# A minibinder against a Ureibacillus hydrolase

The target is a hydrolase from Ureibacillus, possibly a single domain of it.

Target sequence: MAKVYVVTVFDAGEYKTEPWEVIENEFEAYDYAARLNREWAAKGDHSEATVSEHEFESKFEKALKEIEAITRGLGDFNPTYDKIHKIASEALGVNENER

Starting binder: MVSKKTILEIAEYVLDQAKRERKSPRLSTFELENKDFSKFELAEVARLLIRSVGLVIHHSSDSPNFNIGPGAKLVLTPDARELLEEYIEELERS

Computed backbone of the complex, before any changes:
């Protein structure tokens, strides 16, 4: 699961809320939102930015999870499937002991 | 309705918590750990800090909203920490 940070803005002038940015770096997201809030406060604008954290599963992660699941337990009968399973598990960062 | 004394106490608490979490911009919500302040007081002061120093509210993906509640995290960036120190000094002088 990859993480992204969404900066969501309440626009006081239009009285609606919408996402403005999707940012991968956590500190950049906070810095951006903090700057917006200070700029709006300086102008007497009542708009506000907030940050939320979102986890998502990419197409690649979804495909790798499916490969990992299909090959689970098949390595006992075929070492090629064991290799495929290990490749998929390593790419996902999955530790079998942590399940 | 929130008194200057209450604003100072909460602002100083937020600043102290931010200093303890130097490598993390997130502060735990402090209403659960501080029985001296109501949720209303914490929310009102947090809104003042949003406007005064650029405090940021962080919500988990499970509950994204703009309400300041027990699950919200208060984030004080390094620049905002400096502004908060100035804000506290100004408030003490007034």
């Amino acid at each position: 699961m990859a993480k992204v940070y969404v900066v969501t803005v309440f626009d006081a002038g239009e009285y609606k809320t919408e996402p403005w940015e999707v940012i991968e770096n956590e500190f950049e997201a906070y810095d951006y939102a903090a700057r917006l809030n200070r700029e709006w406060a300086a102008k007497g604008d009542h708009s506000e930015a907030t940050v939320s954290e979102h986890e998502f599963e990419s197409k690649f992660e979804k495909a790798l999870k499916e490969i990992e699941a299909i090959t689970r337990g098949l390595g006992d009968f075929n070492p090629t499937y064991d290799k495929i399973h290990k490749i998929a598990s390593e790419a996902l960062g999955v530790n079998e002991n942590e399940r | 309705m929130v008194s200057k004394k209450t604003i100072l106490e909460i602002a100083e608490y937020v600043l102290d918590q931010a200093k303890r979490e130097r490598k993390s911009p997130r502060l735990s919500t402090f209403e659960l750990e501080n029985k001296d302040f109501s949720k209303f007081e914490l929310a009102e002061v947090a809104r003042l800090l949003i406007r005064s120093v650029g405090l940021v509210i962080h919500h988990s993906s499970d509950s994204p909203n703009f309400n300041i509640g027990p699950g919200a995290k208060l984030v004080l960036t390094p620049d905002a920490r400096e502004l908060l120190e100035e804000y506290i000094e100004e408030l003490e002088r007034s």

All structures and binding effects described here are computational predictions, not experimental measurements.

## The main-chain pairing and its surroundings

The first variant, I57P, is predicted to reduce affinity sharply relative to the starting design. Binder I57 lies in a loop and forms a backbone-to-backbone hydrogen bond with V51, in a strand of the target. With proline there, no reliable complex emerges. Proline lacks an amide hydrogen and restricts the chain's angles, either of which could disrupt the pairing.

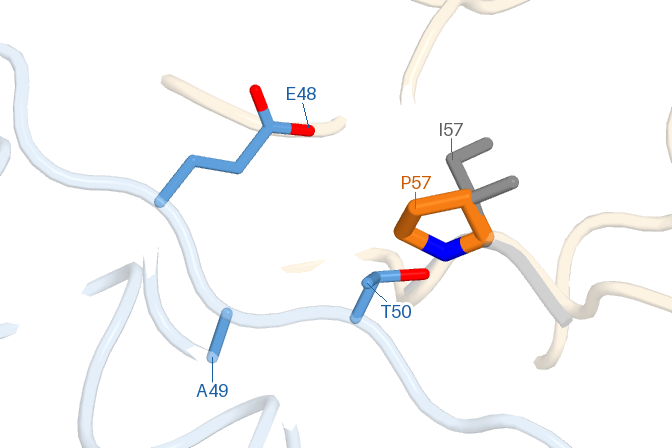
I57P near target E48, A49 and T50, with the old side chain in gray, the new one in orange and the target's residues in blue. The close-ups each come from a single predicted structure, whose polar contacts are dashed; the description keeps to bonds found in a majority of the models.

According to the model, R51M probably impairs recognition severely. From helix 2 of the binder, R51 rests against target A41 and hydrogen-bonds to the backbone of target D45. Methionine offers a long nonpolar chain but no hydrogen-bond donor, which may be why its variant cannot be placed with confidence.

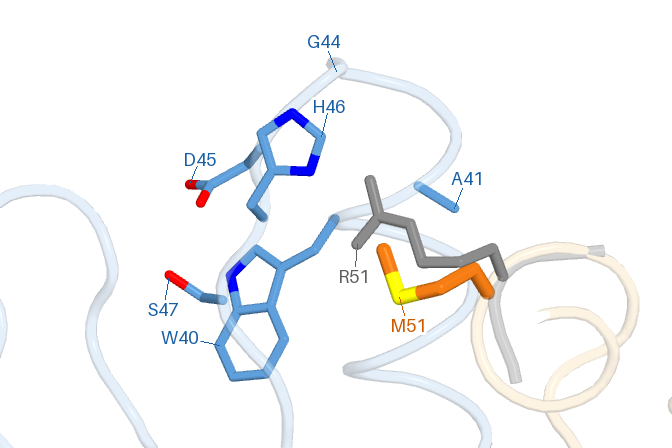
R51M laid onto the earlier design's pose, near target W40, A41, D45 and H46.

Introducing F66V lowers the predicted affinity. The ring of F66, in a binder loop, lies across target T8, V9, F10, T17, E48, A49 and T50. Valine is probably too small to cover this patch, and the binding mode becomes uncertain.

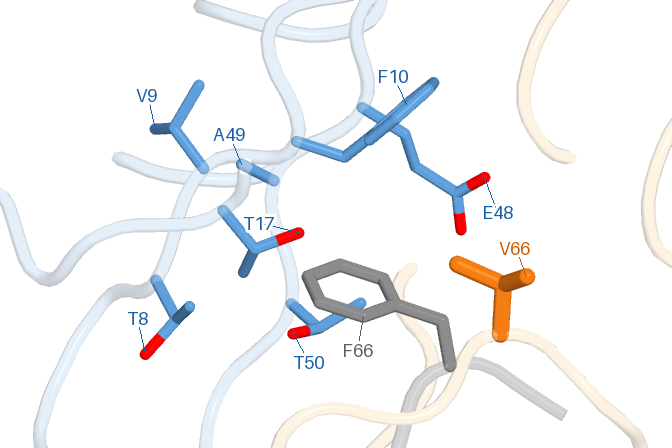
F66V with target T8, V9, F10, T17 and E48 to T50.

The variant combining V56L and F66Y is expected to lose much of its affinity. Binder loop residue V56 nestles among target Y30, A33, A34 and V51, where leucine may be too bulky, while tyrosine adds to the ring at 66 a hydroxyl that may be costly to bury. The model finds no dependable pose, and the two effects cannot be separated. The starting design remains the current lead.

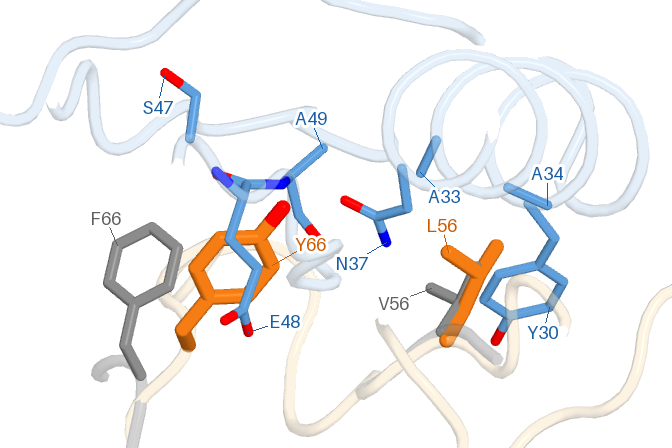
V56L and F66Y laid onto the earlier design's pose, with target Y30, A33, A34, N37 and S47 to A49.

## Loops facing the target's strand and helix

For S61P, the predicted affinity is improved. Serine and proline both touch target H54 from this binder loop position, and elsewhere binder V53 gains a backbone hydrogen bond to target R38. Proline may stiffen the loop in a shape suited to binding, at a position that takes no part in the main-chain pairing. This variant becomes the current lead.

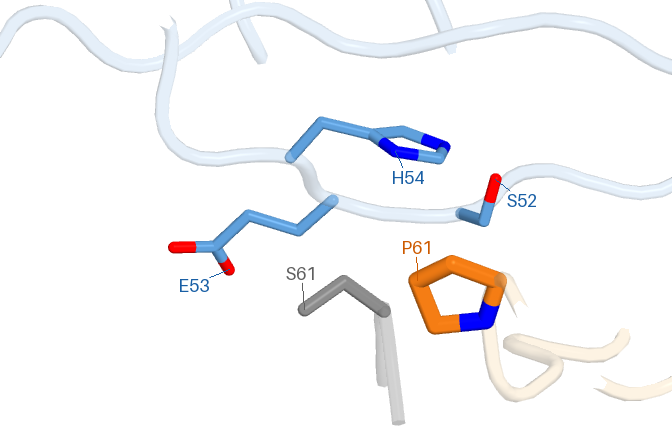
S61P beside target S52, E53 and H54.

H59Q is predicted to be roughly neutral for affinity. In the current lead, binder loop residue H59 hydrogen-bonds to target T50, touches T50 and S52, and pairs its backbone with V51. Glutamine keeps the T50 contact and the pairing, which suggests that the main chain matters more here than the imidazole ring. The substitution is not adopted.

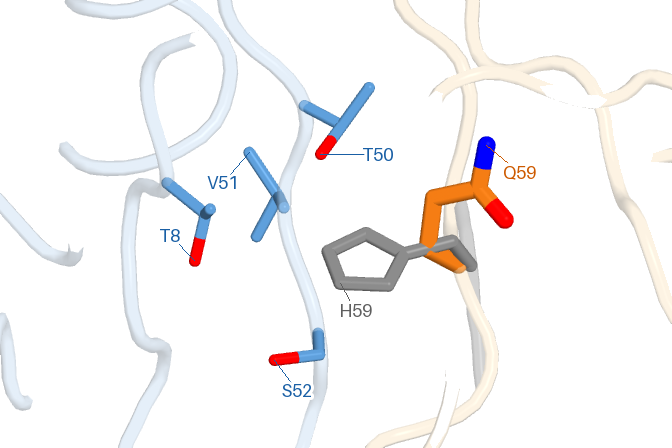
H59Q with target T8, T50, V51 and S52.

In the model, S24M probably impairs recognition. Binder S24, in a loop, has no lasting contact with the target, whereas methionine reaches target E26, F27 and Y30. Binder R26 also gains salt bridges to target E26 and E53, and binder I57 comes against target T50, but the hydrogen bond from binder V53 to target R38 disappears. The binder may be shifting to accommodate methionine; in any case, added contacts do not guarantee a better design.

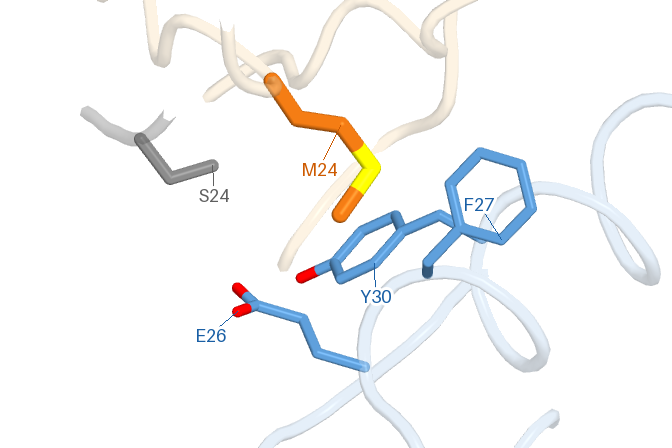
S24M, with the old binder laid onto the new pose, beside target E26, F27 and Y30.

## Around target D45 and E48

Placing I57T in the binder greatly lowers its computed affinity. In the current lead, the I57 backbone hydrogen-bonds to target T50 as well as V51. Threonine could in principle do the same, yet its variant has no well-defined pose. The contacts do not explain this, though a short polar side chain may suit the site poorly.

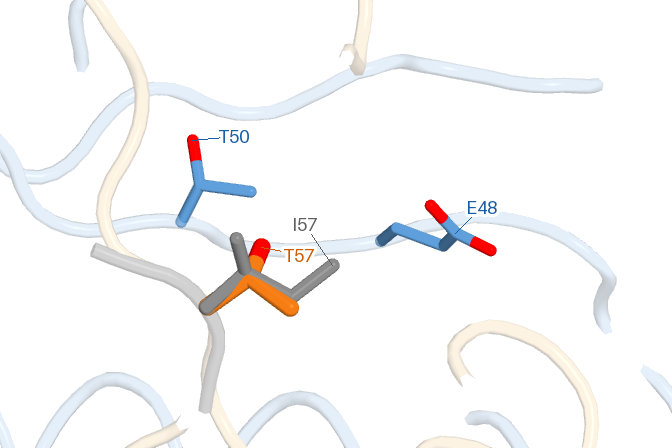
I57T near target E48 and T50.

The R51E variant is expected to suffer a large loss of affinity. Binder R51 now touches target H46 as well as A41, and still bonds to the D45 backbone. Glutamate cannot donate that bond and brings negative charge near an aspartate, and no convincing complex is found. Together with R51M, this suggests a need for arginine's long, positively charged donor group.

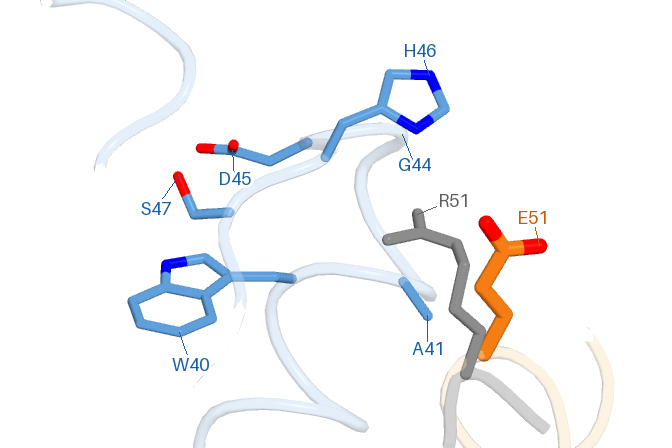
R51E laid onto the earlier design's pose, near target W40, A41, D45 and H46.

With F66A, predicted affinity is compromised. Alanine makes no sustained contact with the target, giving up the whole patch around target F10 that phenylalanine covers. As with valine, the likely cause is a side chain too short to reach from the loop.

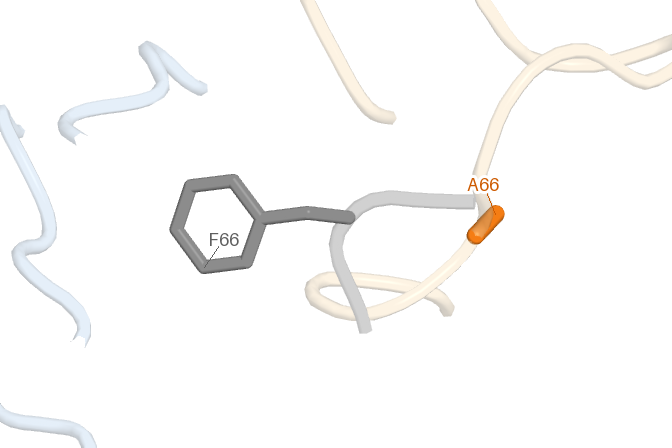
F66A, with the old binder laid onto the new pose and no target residue close enough to draw.

Made together, I57R and H59Q are predicted to enhance affinity. Both binder positions keep their backbone pairing with target V51. R57 forms a salt bridge with target E48, while the backbone bond from 57 to target T50 drops out; Q59 hydrogen-bonds to T50, as histidine does. Since H59Q alone changes little in the same lead, arginine and its complementary charge are the likelier source of the gain, although the two may cooperate. Both substitutions enter the current lead.

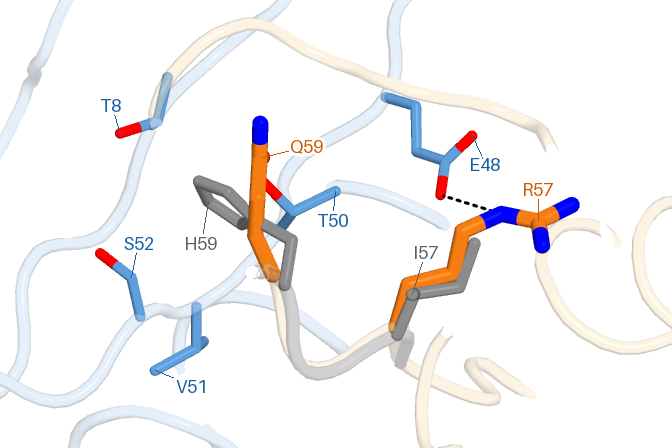
I57R and H59Q with target T8, E48, T50, V51 and S52.

## The binder's second strand and central loop

By the model's estimate, L74F probably enhances recognition. Neither leucine nor phenylalanine at this position in the binder's second strand holds a contact with the target, so the interface offers no explanation. The ring might improve packing within the binder, next to V75, which meets target Y30. L74F is carried forward.

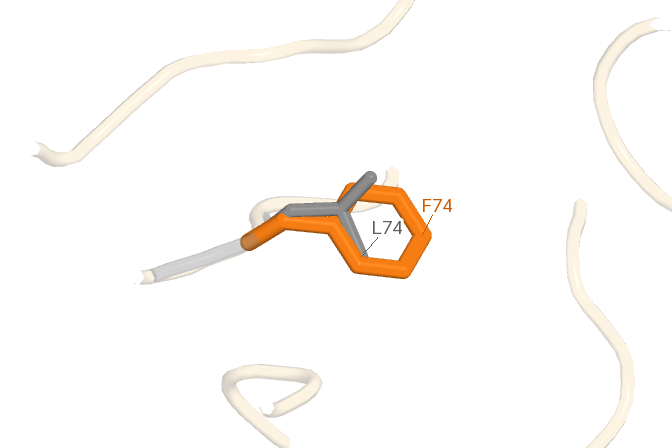
L74F, with no target residue close enough to draw.

Introducing R57P sharply lowers the predicted affinity. In the current lead, binder R57 lies against target T50 and pairs with the V51 backbone, but the proline variant cannot be positioned reliably. The result echoes I57P and supports the inference that this position needs a backbone able to pair like a strand.

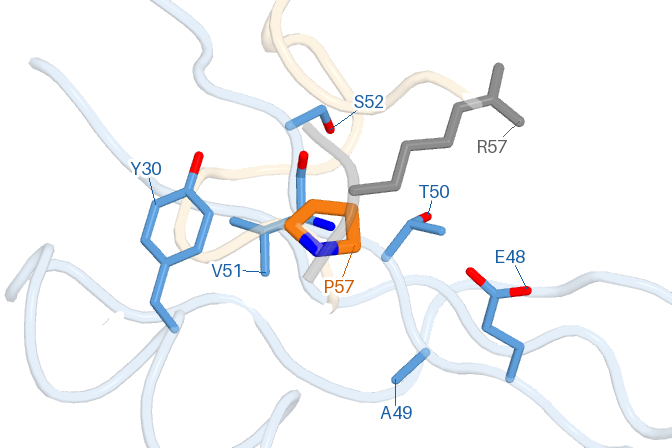
R57P laid onto the earlier design's pose, with target Y30 and E48 to S52.

The L55F variant is expected to bind far more weakly. Leucine and phenylalanine both only graze target N37, so the contacts do not account for the loss. The larger ring may distort the binder loop that goes on to present V56 and R57.

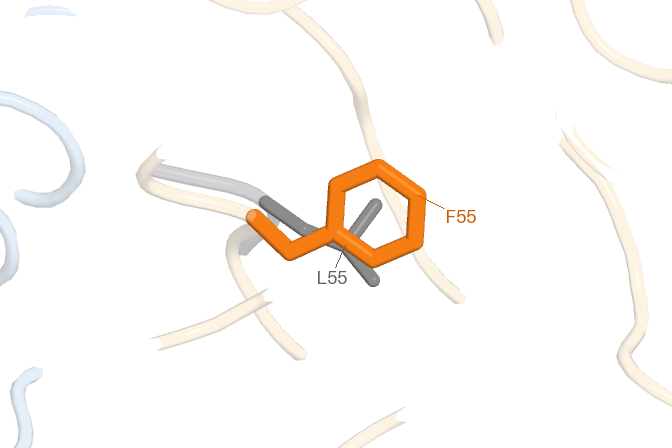
L55F, with no target residue close enough to draw.

## Around target F27 and Y30

For L27F, the computed affinity is reduced. Binder L27, in a loop, fits against target E26, F27 and Y30. Phenylalanine keeps none of these contacts steadily, and binder P78 also loses its contact with target F27. An aromatic surface need not favor another ring: leucine's smaller, branched shape seems to fit better.

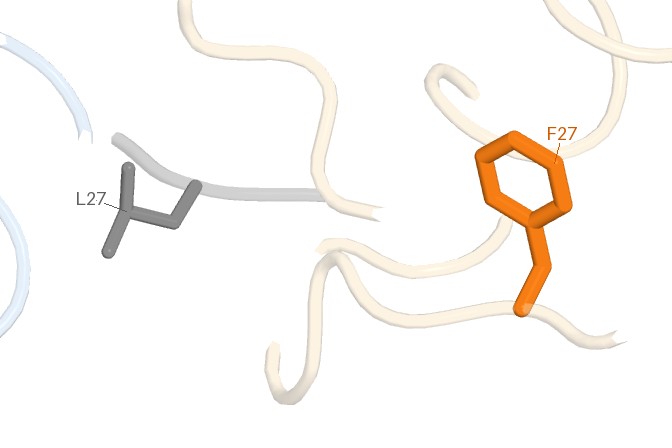
L27F, with the old binder laid onto the new pose and no target residue close enough to draw.

H58K is predicted to be affinity-enhancing. Binder loop residue H58 hydrogen-bonds to target Y30, whereas lysine lies against that tyrosine. Its flexible chain may fit the ring better, and its charge may suit the nearby target E53, although no salt bridge is seen. H58K joins the current lead.

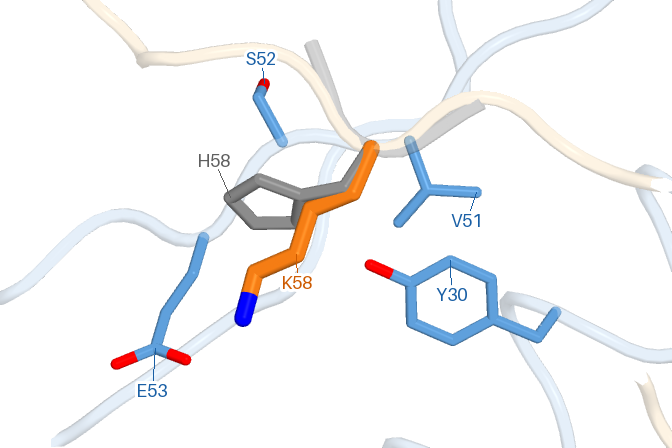
H58K with target Y30, V51, S52 and E53.

The model indicates that R26T probably leaves recognition intact. Binder loop residue R26 leans on target F27, which threonine only brushes, and elsewhere binder F66 gains a contact with target E48. The arginine appears dispensable in this setting, but replacing it brings no clear benefit, so the current lead keeps R26.

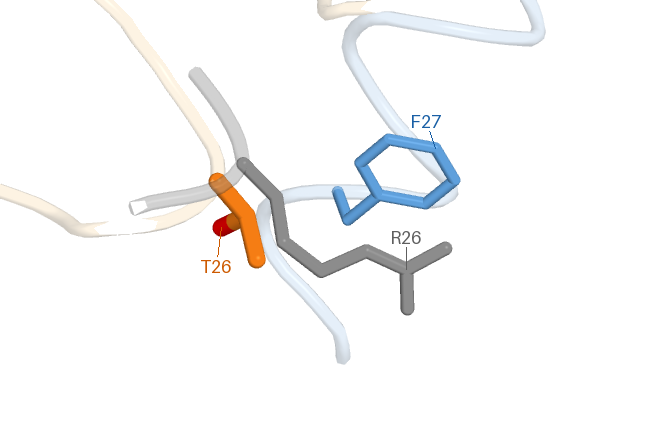
R26T beside target F27.

## What the target asks of a binder

The best design carries I57R, H58K, H59Q, S61P and L74F. It is predicted to bind far better than the starting design, with a confidently modelled interface.

Final binder: MVSKKTILEIAEYVLDQAKRERKSPRLSTFELENKDFSKFELAEVARLLIRSVGLVRKQSPDSPNFNIGPGAKFVLTPDARELLEEYIEELERS

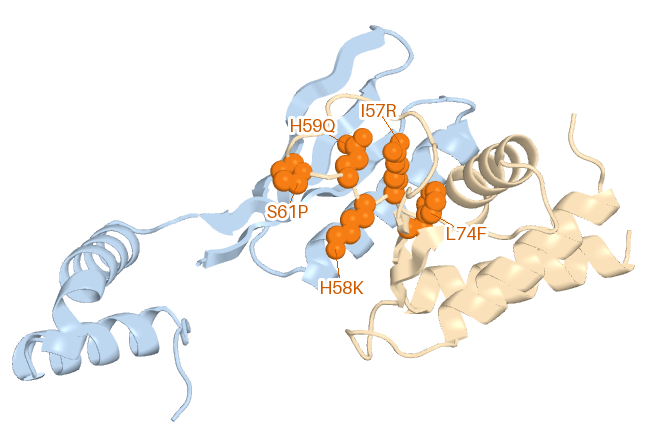
The whole final complex, with the target in pale blue, the binder in pale orange and the side chains that differ from the start as orange spheres.

The predictions favor a binder loop that pairs with target V51 through the main chain at positions 57 and 59. Position 57 does best with arginine, although its salt bridge to target E48 does not persist in the final model, while 59 accepts histidine or glutamine. Lysine is favored at 58, against target Y30, and proline at 61, against target H54.

On the helical side, the predictions favor arginine at binder position 51, reaching the target D45 backbone, and leucine at 27, against target F27 and Y30. Binder V56 sits against target Y30, A33 and A34, though it is never varied alone. Phenylalanine is preferred at 66, where its final contact is with target F10, and at 74, which makes no steady contact. Position 26 tolerates threonine as well as arginine.

The predictions argue against proline or threonine at binder position 57, methionine or glutamate at 51, small side chains at 66, phenylalanine at 27 or 55, methionine at 24, and the combination of V56L with F66Y.